Binding a mycobacterial DoxX family protein

The site on this DoxX family protein from Mycobacteriaceae is mostly helical and mostly nonpolar. Its glycines, alanines, valines and leucines offer no side-chain hydrogen bonds, and its few charges lie at the margins. A binder has to fit a greasy surface closely without burying polar groups that have no partner.

Target sequence: MTDAAENTDGKKGLLAGIGLTLAGLAHFIKPDLFTGITATAFPQDIDKHLKVNGSIETALGVGLIVPPTRKVATIGVLGYVLYLVANVARNR

Starting binder, 90 residues: HEAEKALKRELRKIVKIIHAFLKEVFAEKAPEIRAQNLRDIEEARRRGELSEAEVAEKRRVAFDQYTAMLEAPYFPHNFLMFLLAPDDND

The two are predicted to dock like this:
Amino acid sequence: MTDAAENTDGKKGLLAGIGLTLAGLAHFIKPDLFTGITATAFPQDIDKHLKVNGSIETALGVGLIVPPTRKVATIGVLGYVLYLVANVARNR
Amino acid sequence: HEAEKALKRELRKIVKIIHAFLKEVFAEKAPEIRAQNLRDIEEARRRGELSEAEVAEKRRVAFDQYTAMLEAPYFPHNFLMFLLAPDDND
């Protein structure tokens, strides 16, 4: 019971971390999937923001995979989402 | 425990608002971004800068971008919702 609940919590961080790392790396491998989304938030310097955002998402994803950094990385994802939302709102 | 649960609940509310906002803006902008990409491709073809094979590939990419804007589960707010989901409430 306790071990199952503890494993579930760790699995959520690991799965989200793997997914976010892949999404971050995908900016570099298939940037065309992210160009439209990036242009919505950052209509100027799209190529720069593709690289910056891909790097941030990769780093946050790795932080979620590693147990000691998982809480800090969760806070980081919240901050990154707010950063994206602010820019989308600003350039709407 | 109670304070942590309350914080997660409030953060989930905020992320849901963010999700609805992003979905609305992406739906508004996606057709225009795709249309502009398709116009740019056609203009480059007219200028002799692209072969037919290159035009076909760039058109596929433009459609992939449109789909990614509307349906992609890999947007960062989706990972945040997953992380904040209550363990017992699925």

All structures and binding outcomes here are computed predictions, not measurements.

The binder's first helix starts against target Val81, Val85, Val88, Ala89 and Arg92, and also reaches Ile37 and Thr40. Its second helix runs from target Leu33 past Val77 and Leu78 to Ala16, with the tail near Lys12. Each variant makes one substitution in the reference, the best binder so far.

Variant 1. Proline 31 to aspartate comes out ahead in the prediction. Neither residue makes steady contact with the target from this spot in the first helix. Elsewhere, binder Ala72 gains target Ile37 and binder Phe75 gains target Leu20 and Ala23, while binder Lys29, Val61 and Met69 each lose a contact. Removing proline may relax the helix and let the binder settle differently. Asp31 is carried forward.

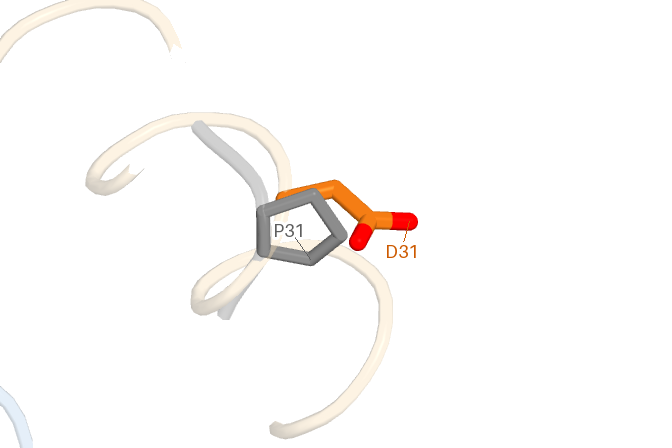
Proline 31 to aspartate, with the old side chain gray and the new one orange; target residues, blue in these close-ups, are too distant to be drawn. Here and below, any dashes link polar atoms that lie close in one sampled model; the text follows the consensus of the predictions, so the two can differ.

Variant 2. Phenylalanine 26 to tryptophan is strongly disfavored by the calculation. Phe26, in the first helix, rests on target Ile37 and Thr40. With tryptophan there is no reliable placement of the binder, which suggests that the larger ring system does not fit. Phe26 stays.

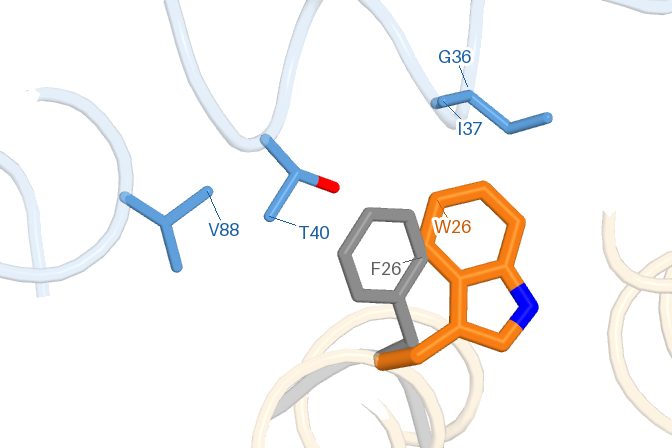
Phenylalanine 26 to tryptophan, with target Gly36, Ile37, Thr40 and Val88.

Variant 3. Phenylalanine 82 to leucine leaves the prediction about level. Near the end of the second helix, Phe82 lies against target Lys12, Leu15 and Ala16. Leucine keeps Lys12 and Ala16, so neither the ring nor the Leu15 contact appears essential. The reference is unchanged.

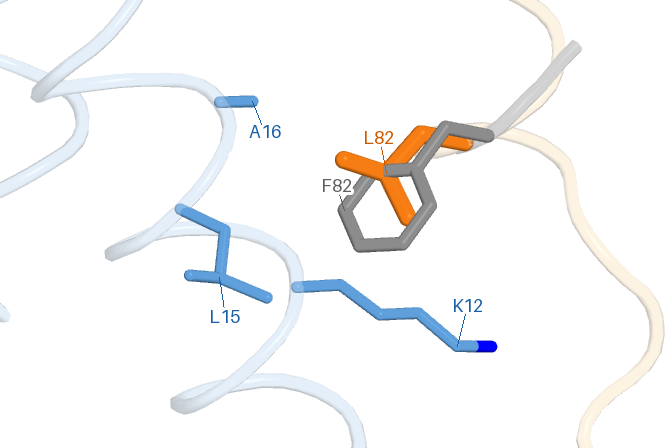
Phenylalanine 82 to leucine, with target Lys12, Leu15 and Ala16.

Variant 4. Valine 25 to glutamate comes out behind. Val25, in the first helix, touches target Val88 and Arg92. Glutamate retains both contacts and adds a salt bridge to Arg92, but the cost of putting a carboxylate beside nonpolar Val88 probably outweighs that gain. Val25 stays.

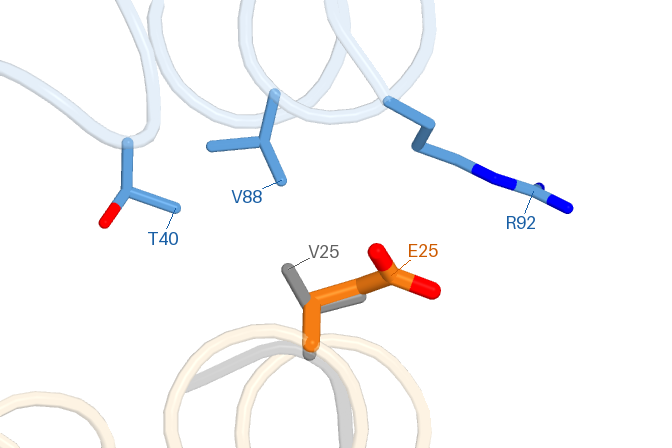
Valine 25 to glutamate, with target Thr40, Val88 and Arg92.

Variant 5. Phenylalanine 82 to histidine falls far behind in the prediction. Where phenylalanine covers target Lys12, Leu15 and Ala16, histidine yields no dependable complex. Since leucine is tolerated, the position seems to need nonpolar character more than a ring. The substitution is dropped.

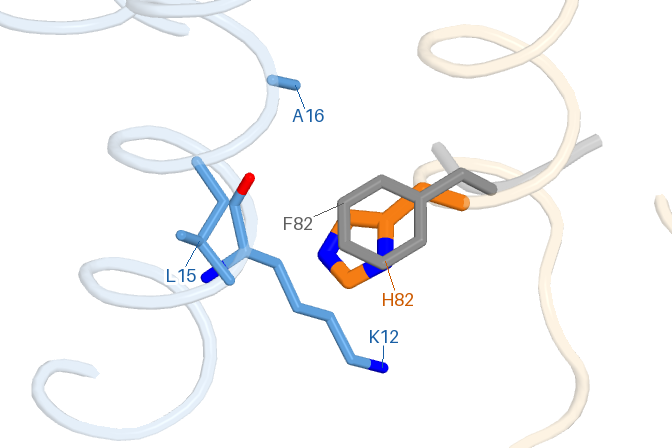
Phenylalanine 82 to histidine, with target Lys12, Leu15 and Ala16.

Variant 6. Phenylalanine 79 to valine is favored by the calculation. In the reference, this second-helix ring contacts target Ala16, Leu20, Leu64 and Val77, whereas valine only grazes Ala16 and Val77. Its neighbors gain, however: binder Phe75 reaches target Gly19, Pro76 reaches target Val81, and Leu80 reaches target Val77. The bulky ring may have been keeping the helix from seating closely. Val79 joins Asp31 in the reference.

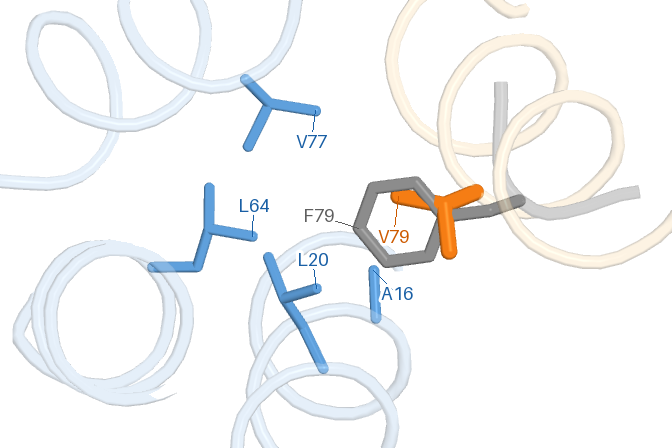
Phenylalanine 79 to valine, with target Ala16, Leu20, Leu64 and Val77.

Variant 7. Valine 61 to isoleucine makes little difference to the prediction. This second-helix position no longer touches the target steadily in the reference, and an extra methyl group does not change that. Val61 stays.

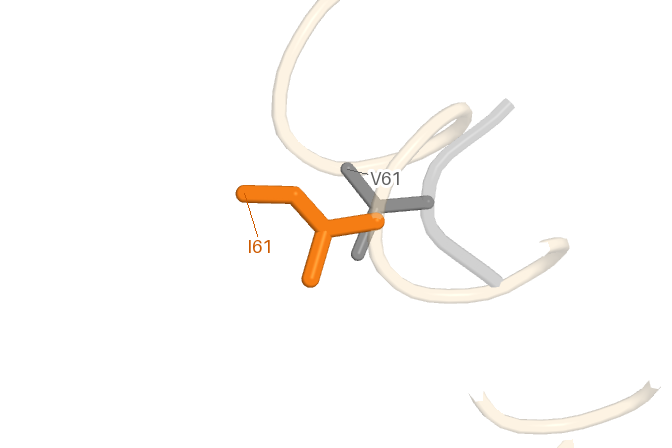
Valine 61 to isoleucine, with no target residue near enough to draw.

Variant 8. Asparagine 78 to histidine is heavily disfavored. Neither side chain holds a contact with the target, so the contacts do not explain the loss. Asn78 may help shape this stretch of the second helix, though that is conjecture. It is retained.

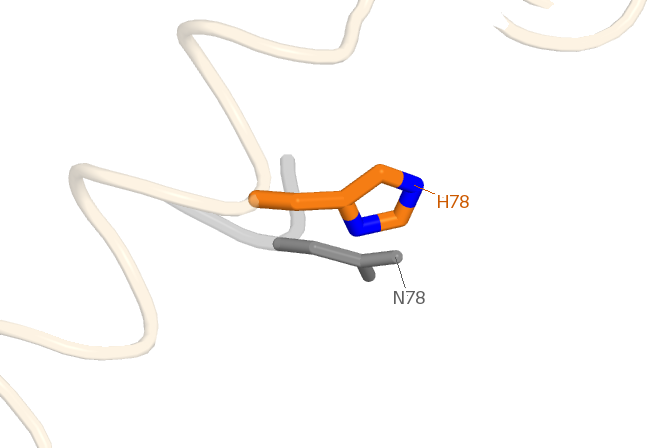
Asparagine 78 to histidine, with no target residue in range.

Variant 9. Leucine 80 to alanine comes out far behind. From the second helix, Leu80 spans target Val77, Leu78 and Val81, while alanine just brushes Leu78. Binder Pro76 also loses target Val81. Binder Ile18 and Leu84 pick up target Val81 and Leu78, respectively, but apparently cannot replace the missing bulk. Leu80 stays.

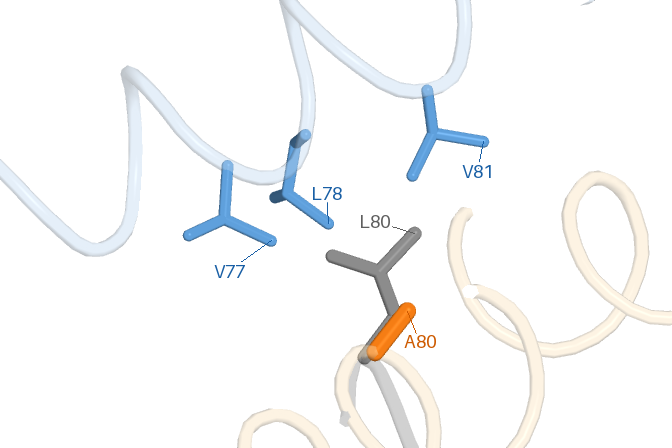
Leucine 80 to alanine, with target Val77, Leu78 and Val81.

Variant 10. The calculation disfavors leucine 22 to valine. Leu22, in the first helix, contacts target Val85 and Val88, and the shorter valine reaches only Val85. Binder Phe21 loses target Val88 too, and binder Pro76 loses target Val81. Being nonpolar seems insufficient here without leucine's reach, and Leu22 is kept.

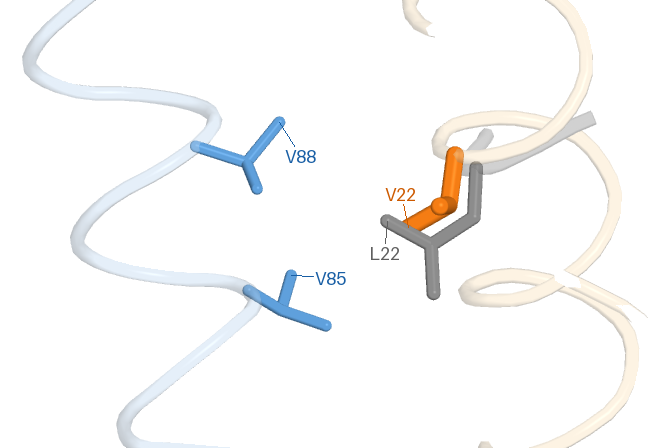
Leucine 22 to valine, with target Val85 and Val88.

Variant 11. Alanine 56 to glutamate is roughly neutral in the prediction. Both residues sit in the second helix without steady target contact, so the added charge presumably faces solvent. It is not carried forward.

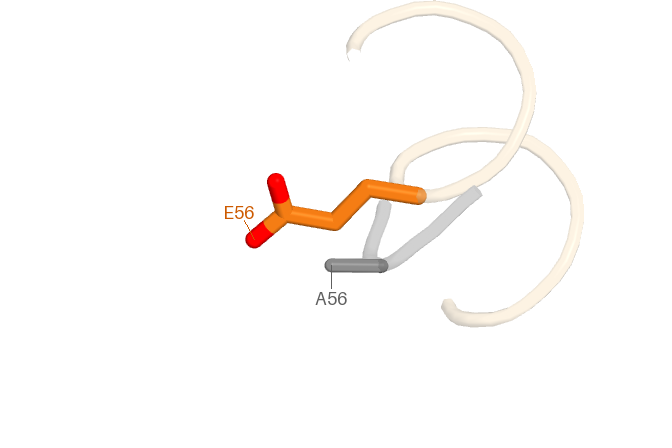
Alanine 56 to glutamate, with no target residue close by.

Variant 12. Leucine 80 to tryptophan is strongly disfavored. Of leucine's partners on the target, Val77, Leu78 and Val81, tryptophan keeps only Val81, and the binder shifts. Binder Phe21 loses target Ala89, binder Ala72 loses target Ile37, and binder Met69 trades target Gly36 for Ile37. New contacts from binder Ile18 and Gln65 do not compensate. The indole is probably too large for the space, and Leu80 stays.

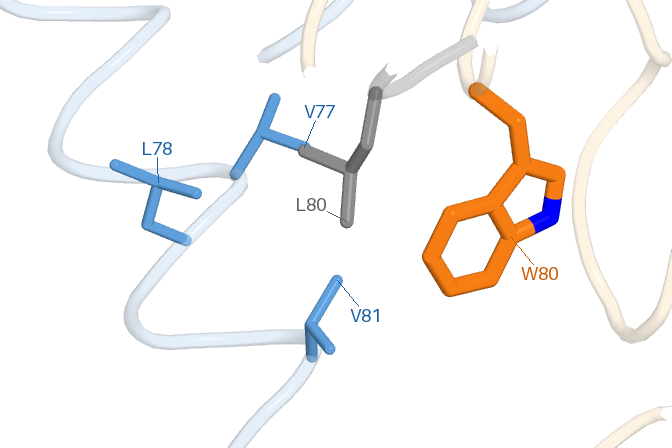
Leucine 80 to tryptophan, with target Val77, Leu78 and Val81.

Variant 13. Phenylalanine 21 to aspartate lands far behind in the prediction. The first-helix ring covers target Val85, Val88 and Ala89, and aspartate exchanges all of this for a salt bridge to target Arg92. Binder Leu22 and Leu80 also lose target Val85 and Val77, respectively. As at position 25, an ion pair appears to be a poor substitute for nonpolar packing. Phe21 stays.

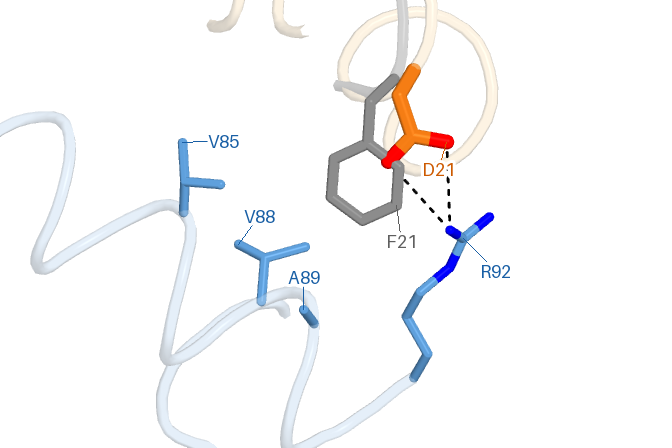
Phenylalanine 21 to aspartate, with target Val85, Val88, Ala89 and Arg92.

Variant 14. Proline 86 to valine comes out about even. Pro86, in the tail loop, only skims target Lys12, and valine has no steady contact. Binder Asp87 also leaves the like-charged target Asp9, with no evident net benefit. Pro86 is kept.

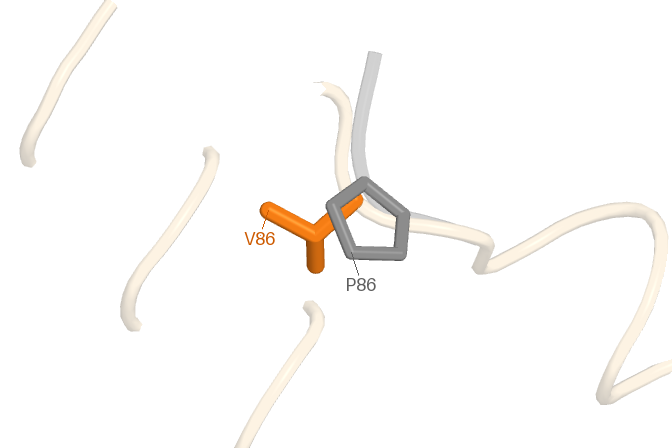
Proline 86 to valine, with no target residue near enough to draw.

Variant 15. Leucine 80 to proline is sharply disfavored by the calculation. Proline still touches target Val77, Leu78 and Val81, and binder Val79 gains target Val77. However, binder Phe75 loses target Gly19 and Leu20, and binder Pro76 loses target Val81. Lacking a backbone NH, proline probably distorts the preceding helical turn. Leu80 stays.

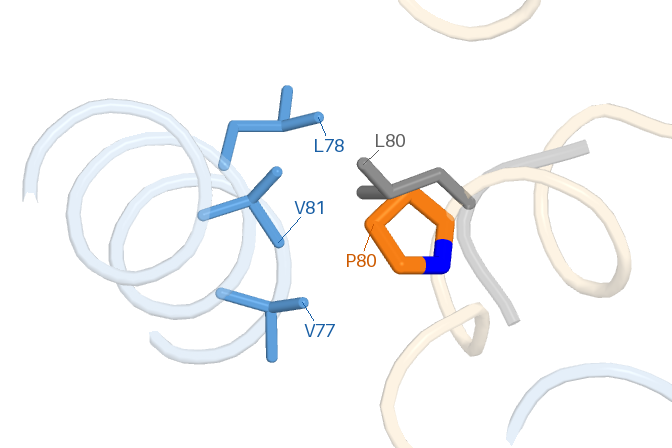
Leucine 80 to proline, with target Val77, Leu78 and Val81.

Variant 16. Glutamate 28 to aspartate leaves the prediction essentially unchanged. Glu28, in the first helix, forms a salt bridge with target Arg92 that the shorter aspartate does not. That bridge seems dispensable, perhaps because binder Glu24 pairs with the same arginine. The reference keeps Glu28.

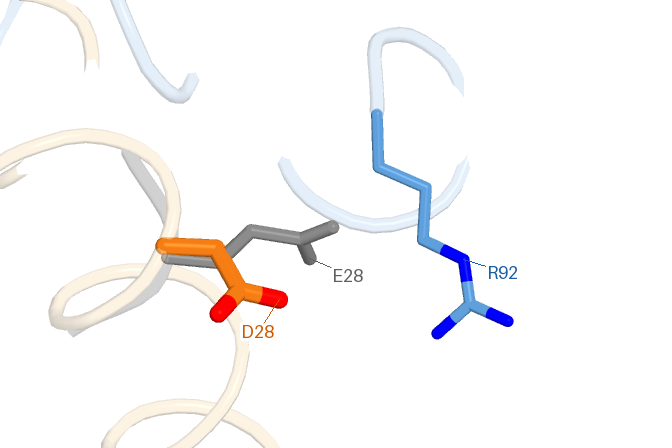
Glutamate 28 to aspartate, with target Arg92.

Variant 17. Proline 76 to leucine comes out ahead in the prediction. Both residues contact target Val81 from the second helix. The binder gains a backbone hydrogen bond between its Pro86 and target Lys12, while its Leu80 loses target Val77 and Leu78 and its Phe82 loses Lys12. These contacts do not clearly explain the gain; leucine may make a more regular helix or cover Val81 better. Leu76 is carried forward.

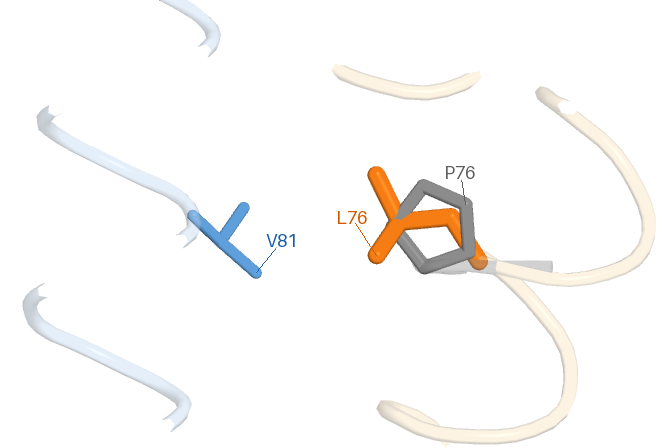
Proline 76 to leucine, with target Val81.

The best design is variant 17, which carries Asp31, Leu76 and Val79. It comes out far ahead of the starting binder in the prediction, with a confidently modelled interface.

Final binder: HEAEKALKRELRKIVKIIHAFLKEVFAEKADEIRAQNLRDIEEARRRGELSEAEVAEKRRVAFDQYTAMLEAPYFLHNVLMFLLAPDDND

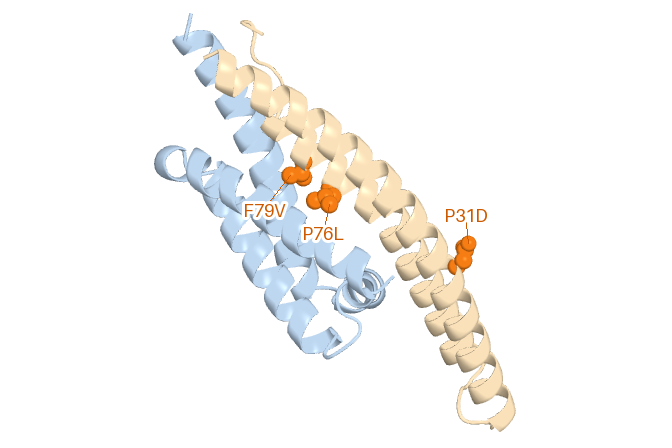
The whole final complex, with the target pale blue, the binder pale orange and the side chains that differ from the start as orange spheres.

Against this target, the predictions favor nonpolar side chains of well-matched size on both helices. On the binder's first helix, that means phenylalanine at 21, leucine at 22 and valine at 25 over the target patch around Val85 and Val88, and phenylalanine at 26 against target Ile37 and Thr40. On the second, they favor leucines at 76 and 80 by target Val81, valine over phenylalanine at 79, and a nonpolar residue at 82. Binder Phe75, on target Gly19, Leu20 and Ala23, and binder Leu83, on target Ala16, Leu64, Thr74 and Val77, also pack broadly in the final model, though neither is varied. Away from direct contact, aspartate is preferred to proline at binder position 31, and asparagine to histidine at 78.

The predictions disfavor tryptophan at binder position 26 or 80, shortening Leu22 or Leu80, proline at 80, and histidine at 82. Acidic residues are tolerated at the rim near target Arg92, but at binder positions 21 and 25 a salt bridge is not predicted to repay the loss of a nonpolar side chain.